# Fitting a minibinder to a DUF3826 protein

The helical site on this DUF3826 domain-containing protein from Bacteroides acidifaciens poses a mixed chemical problem. Aromatic rings lie among lysines and arginines, so a binder must cover nonpolar surface while leaving charged groups paired or exposed to water.

Target sequence: MKGLRRVLTEEQIEQILDKYTVGKVAFTLKGYQAIVPNMTEEETAFVLEQLKLAREQAIDYKNMKQISAVFEIYKTKCEQYFNEHGRNWRQMFKDYVNKRNAEKKAQGKKK

Starting binder, 65 residues: SFLSGLSREERRKVAEEMAEEIAIDMAEEISEELGLKSEEELKENAPWFLFVFKDDLIDVILDNN

Predicted structure:
């Protein structure tokens, strides 16, 4: 018997994308929370919504280059959101990186 | 600056290499906060962190150099 069709259902595609992106939604959100000082629940909810929308739209694409382009669109929306709501995204990110590098240097660690 | 004298494209390529090193360190810290300690998970998270924040990392590197 011929077993399977080649066309995946939307549910099967979402399950595959979940394997590649659900842990990345949580990881990426935690990244924003580390970068943004005293990140509010409202800010967290906005970023989480953008990450979920990016994951949902990535279903329409079949390779990582196209998927990454979708996530970049929603990342830009997050940056604009912070800049329009009393933050400075570029400065927050710079401060986070520089603070972290200074902490590692003070502890005697290199890399 | 350490990158002065390079073309814009060359500066960006050097910054991309430096960003990879920083991304590994940052992804490790974030993974620890999530309770993820395996080297396999860290290896998967660092390329993803770089992918999400690549331009931000490059901007910081170019600003600092």
């Amino acid at each position: 018997m011929k077993g399977l069709r080649r066309v995946l259902t939307e549910e099967q595609i979402e399950q595959i994308l979940d394997k590649y992106t659900v842990g990345k939604v949580a990881f990426t959100l935690k990244g924003y929370q580390a970068i943004v000082p005293n990140m509010t629940e409202e800010e967290t909810a906005f970023v989480l919504e953008q990450l979920k929308l990016a994951r949902e739209q990535a279903i329409d694409y079949k390779n990582m280059k196209q998927i990454s382009a979708v996530f970049e669109i929603y990342k830009t929306k997050c940056e604009q959101y912070f800049n329009e709501h009393g933050r400075n995204w570029r400065q927050m990110f710079k401060d986070y990186v520089n603070k972290r590098n200074a902490e590692k240097k003070a502890q005697g660690k290199k890399k | 600056s350490f990158l002065s004298g390079l073309s814009r494209e060359e500066r960006r390529k050097v910054a991309e290499e430096m960003a990879e090193e920083i991304a590994i360190d940052m992804a490790e810290e974030i993974s620890e906060e999530l309770g993820l300690k395996s080297e396999e998970e860290l290896k998967e998270n660092a390329p993803w962190f770089l992918f999400v924040f690549k331009d931000d990392l490059i901007d910081v590197i170019l600003d600092n150099n």

All structures and binding effects described here are inferred by computation, not measured. Every substitution is in the binder, whose contacts come from two helices, and each trial is made on and compared with the best design so far.

## Trial 1: V52→E + D59→Y

With V52→E + D59→Y introduced, predicted affinity holds about steady. In helix 2, E52 keeps valine's packing on target K75 but brings a negative charge near target E72. Y59 rests on target R90, which aspartate only grazes. Repulsion may offset the added packing, and neither substitution is kept.

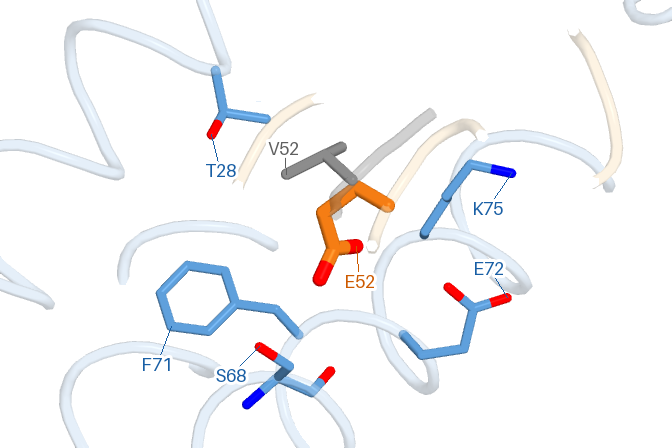
V52→E with target T28, F71, E72 and K75; in close-ups, the old side chain is gray, the new one orange and target residues blue. In every panel, a dashed line is a polar contact in that particular model; a bond that most other predictions lack is treated as absent in the text.

## Trial 2: D25→S + D55→K

Once D25→S + D55→K is introduced, the modelled binder is neither tighter nor weaker. In helix 1, position 25 trades packing on target K104 for a hydrogen bond to target R100. Position 55 has no lasting contact with either side chain, which may explain why reversing its charge is tolerated.

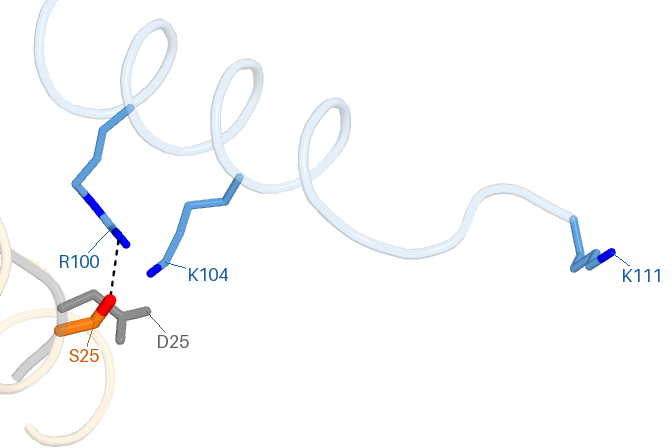
D25→S with target R100, K104 and K111.

## Trial 3: I30→F + L34→E

If I30→F + L34→E is made, the binder is expected to bind worse. Both original helix 1 residues pack on target F27 and K30. F30 reaches target A34 and Y96 but leaves K30, while E34 leaves F27. Binder E33 also loses its salt bridge to K30. Extra bulk and charge probably disturb this nonpolar patch.

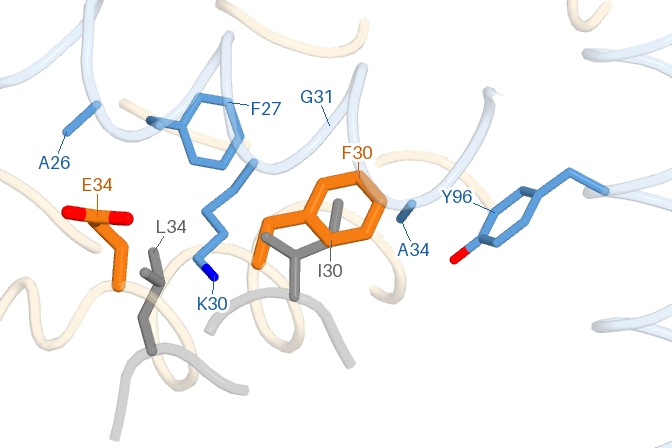
I30→F + L34→E with target F27, K30, A34 and Y96.

## Trial 4: M26→L + D56→E

With M26→L + D56→E, computed affinity is essentially unchanged. L26 packs on target Y96 and R100, as methionine does. E56 retains the salt bridge to target K75 and the hydrogen bond to target W89, though it no longer packs on that ring. The chemistry is largely conserved, and the starting design stands.

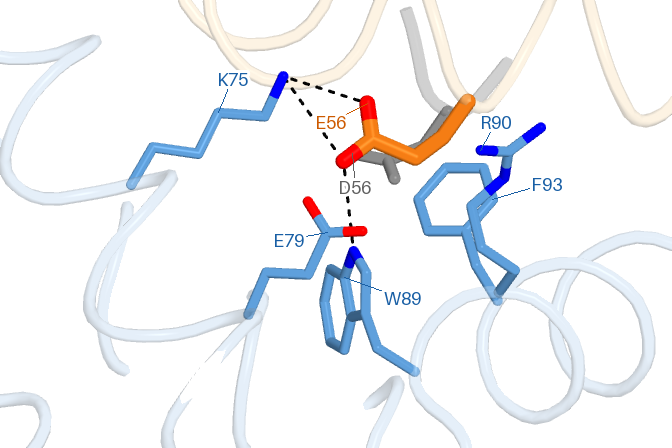
D56→E with target K75, E79, W89 and F93.

## Trial 5: V52→L + D59→W

Once V52→L + D59→W is introduced, the design becomes a tighter binder in the model. L52 packs on target F71 and makes a backbone hydrogen bond to target K75, replacing valine's packing there. W59 lies against target R90 and K94, whose long carbon chains can support a broad ring. Either gain in packing could be responsible. Both substitutions carry forward.

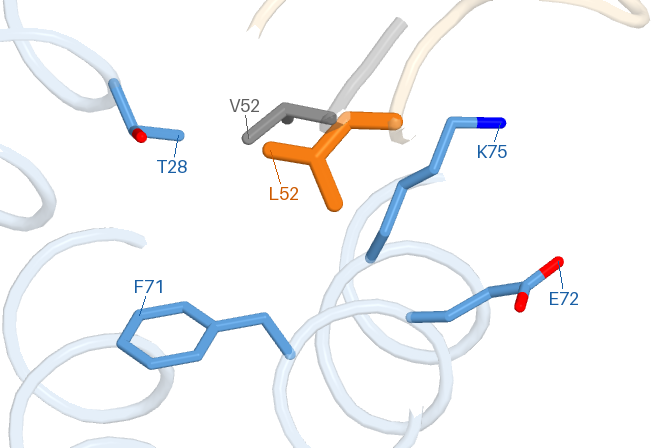
V52→L with target T28, F71, E72 and K75.

## Trial 6: E41→F + F51→S

If E41→F + F51→S is made, the binder should bind about equally well, by prediction. F41 reaches target F27 from a position previously out of contact, while S51 replaces ring packing on target S68 with a hydrogen bond. The effects may cancel, or both may be small.

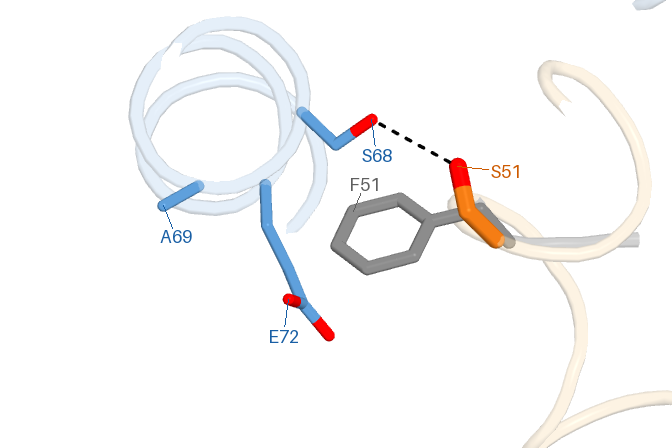
F51→S with target S68, A69 and E72.

## Trial 7: W48→N + L52→N

With W48→N + L52→N, predicted affinity falls. W48 spreads across target K24, F27, M64, S68 and F71 and hydrogen-bonds to target T28, whereas N48 merely brushes K24. N52 bonds to T28 but gives up F71. A hydrogen bond seems a poor exchange for so much nonpolar contact.

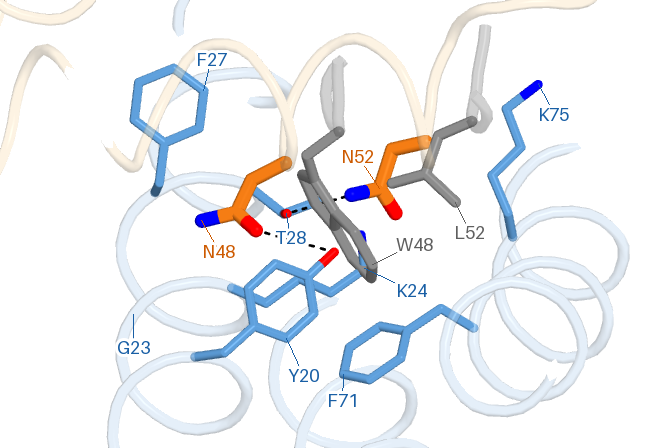
W48→N + L52→N with target K24, F27, T28 and F71.

## Trial 8: M26→L + E44→D

Once M26→L + E44→D is introduced, the binder is predicted to become tighter. L26 packs on target Y96 and R100, where methionine in this design touches Y96 and V97. The shorter D44 gives up a salt bridge to target K24, while binder N45 regains a hydrogen bond to that lysine and binder F49 meets target F93.

Because M26→L brings no gain in trial 4, the benefit may depend on D44 or on the altered background. Both substitutions join the best design so far.

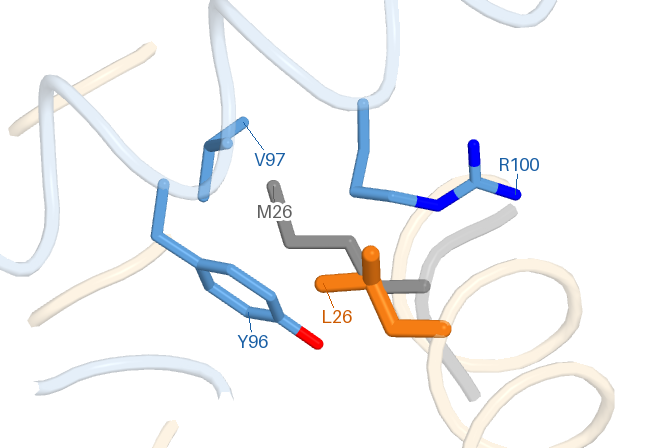
M26→L with target Y96, V97 and R100.

## Trial 9: S38→T + E40→A

If S38→T + E40→A is made, binding is expected to stay much the same. Loop position 38 makes no steady contact before or after. A40 loses glutamate's salt bridge to target K19, suggesting that this ion pair contributes little.

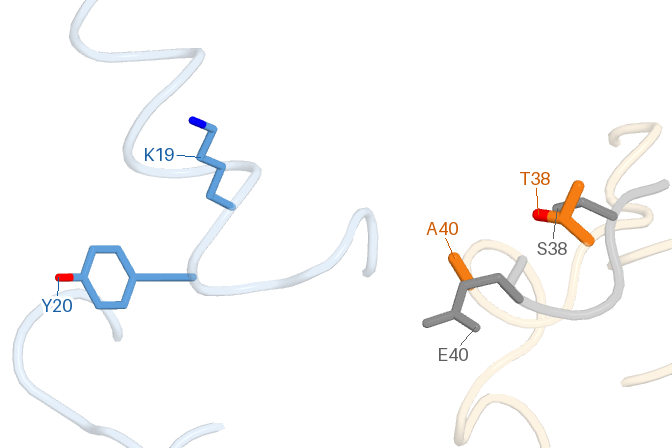
S38→T + E40→A with target K19 and Y20.

## Trial 10: L26→I + N45→W

With L26→I + N45→W, modelled affinity drops. The β-branched I26 keeps target Y96 but loses R100. W45 packs on target G23, K24 and F27, at the cost of asparagine's hydrogen bond to K24. Either loss could matter, and the larger ring does not rescue the pair.

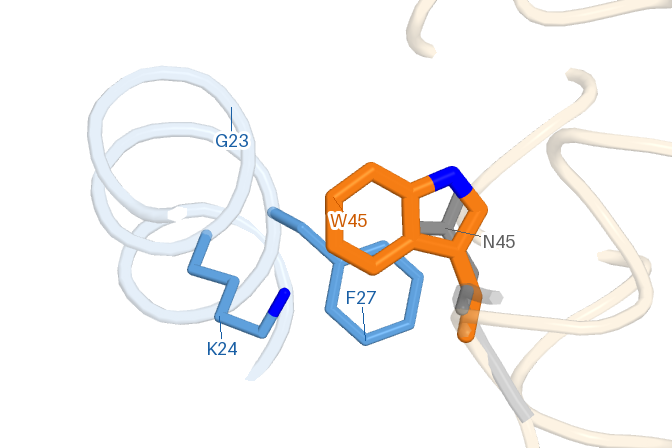
N45→W with target G23, K24 and F27.

## Trial 11: D25→R + F49→Y

Once D25→R + F49→Y is introduced, the computed grip is no tighter or weaker. R25 exchanges a salt bridge to target K104 for a hydrogen bond to target N101. Y49 stays on target F27 but leaves F93. Together with trial 2, this suggests that position 25 accepts varied polar residues.

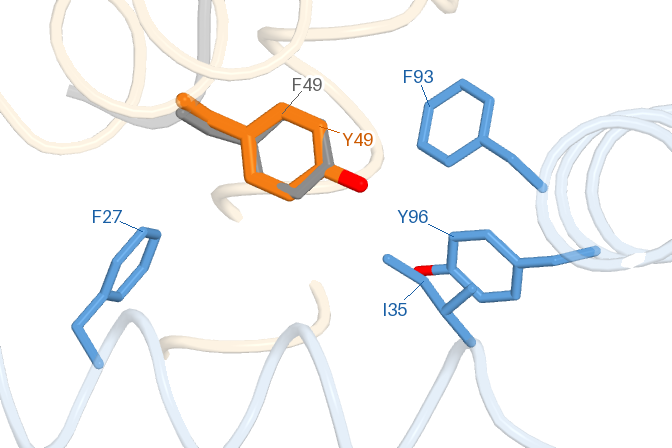
F49→Y with target F27, I35, F93 and Y96.

## Trial 12: L34→M + E41→K

If L34→M + E41→K is made, the binder is predicted to bind equally well. Methionine preserves leucine's nonpolar packing on target F27 and K30 and adds A26. K41, like glutamate, finds no steady partner. Neither substitution is retained.

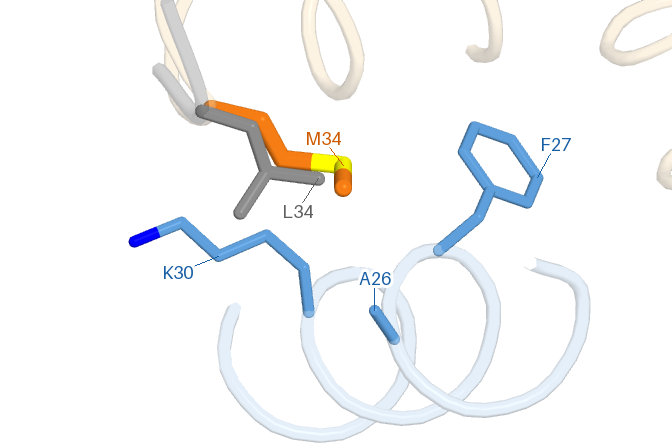
L34→M with target A26, F27 and K30.

## Trial 13: L34→M + L57→F

With L34→M + L57→F, expected affinity declines. M34 repeats its contacts from trial 12, where it is tolerated, so suspicion falls on F57. This helix 2 ring touches target V97 as well as leucine's partner F93, but binder F49 loses F93. The larger side chain may crowd its neighbors.

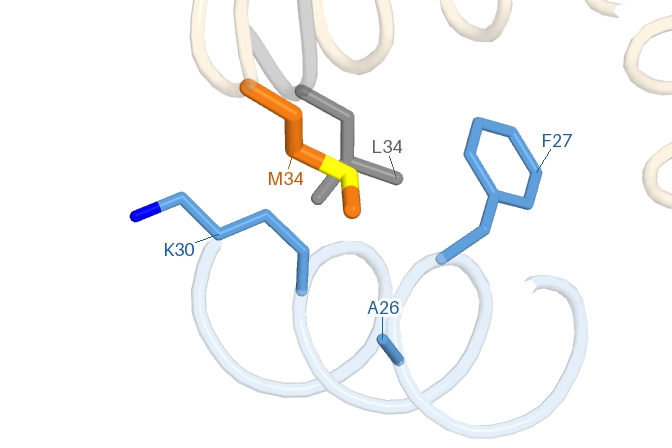
L34→M with target A26, F27 and K30.

## Trial 14: E29→Q + W48→F

Once E29→Q + W48→F is introduced, predicted binding neither tightens nor weakens. Q29 loses a salt bridge to target R100 but also removes a like charge near target E103. F48 still covers target K24, F27 and F71 without the hydrogen bond to T28. Set beside trial 7, this suggests that the ring matters more than that bond.

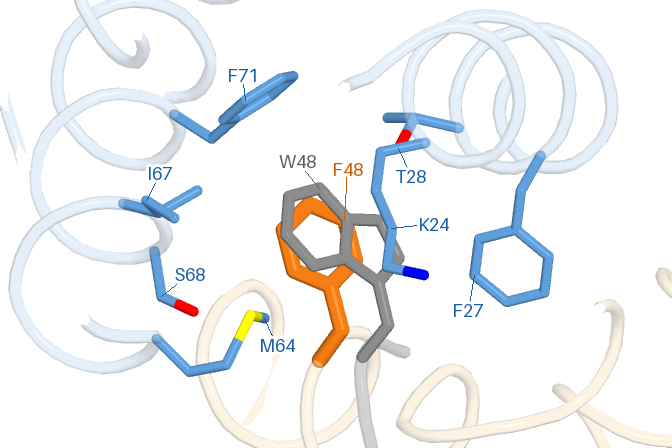
W48→F with target K24, F27, T28 and F71.

## Trial 15: D44→E + F53→L

If D44→E + F53→L is made, the binder is expected to bind far worse. F53 nestles among target Y32, I35, K75, W89 and F93, but leucine reaches only F93. Binder L26 also loses its packing. E44 restores the salt bridge to target K24 and occurs in earlier best designs, so the underfilled aromatic pocket is the likelier main cause.

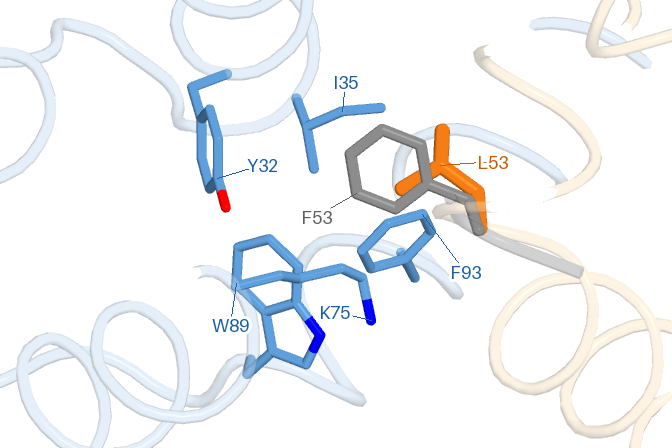
F53→L with target Y32, I35, K75, W89 and F93.

## Trial 16: L26→M + W59→D

With L26→M + W59→D, both returns to starting residues, computed affinity falls. M26 trades target R100 for V97. D59 only grazes target R90, giving up tryptophan's packing on R90 and K94. The result supports keeping L26 and W59 together, without separating their contributions.

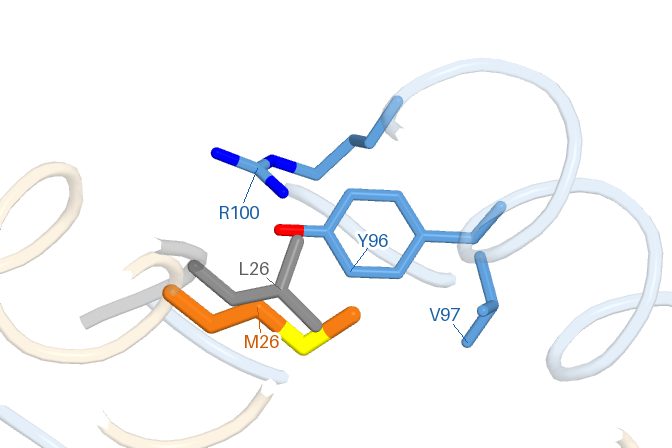
L26→M with target Y96, V97 and R100.

## Trial 17: E41→I + L57→V

Once E41→I + L57→V is introduced, the modelled binder becomes weaker. Position 41 remains out of contact and has tolerated other substitutions, which points to V57. Valine still touches target F93, but binder F53 loses target I35. With trial 13, this suggests that leucine's size and shape suit position 57.

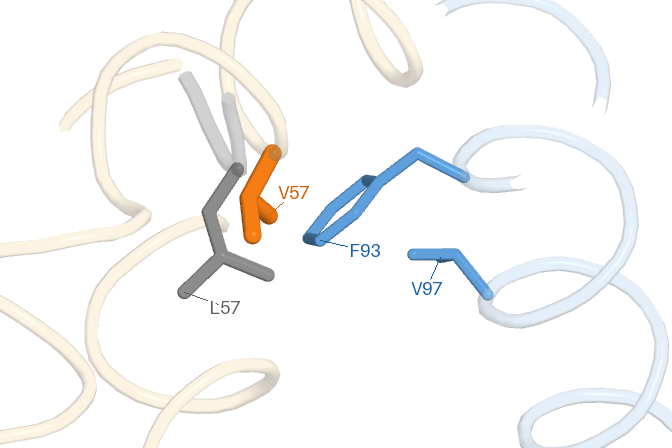
L57→V with target F93 and V97.

## The best design

The best design overall comes from trial 8 and carries M26→L + E44→D + V52→L + D59→W. It is predicted to bind far better than the start, with a confidently modelled interface.

Final sequence: SFLSGLSREERRKVAEEMAEEIAIDLAEEISEELGLKSEEELKDNAPWFLFLFKDDLIWVILDNN

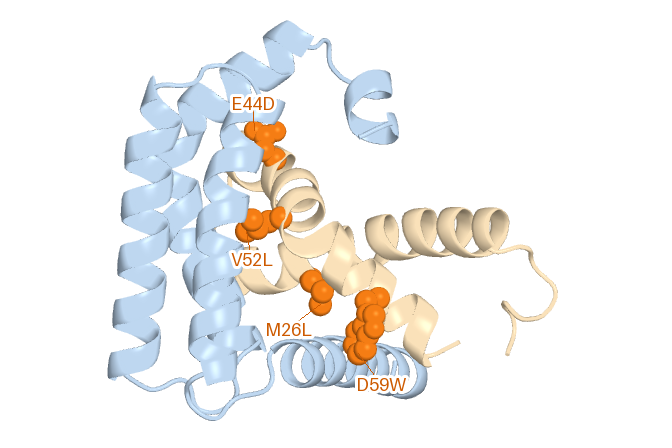
The final complex, with the target pale blue, the binder pale orange and side chains that differ from the start as orange spheres.

## What this target wants from a binder

The predictions favor a well-fitted nonpolar core. In helix 2, that means phenylalanine at 53 in the pocket lined by target Y32, W89 and F93, an aromatic ring at 48 across target F27 and F71, and leucines at 52 and 57. Tryptophan at 59 covers target R90 and K94. In helix 1, the models favor leucine at 26, isoleucine at 30 and leucine or methionine at 34.

Among polar positions, the best model has aspartate at 44, asparagine at 45 bonding to target K24, and an acid at 56 engaging target K75 and W89. Salt bridges from binder positions 25, 29 and 40 appear dispensable.

Since substitutions come in pairs, individual assignments remain inferences. With that caution, the predictions argue against shrinking F53, resizing L57, placing small polar residues at both 48 and 52, or combining extra bulk at 30 with a charge at 34.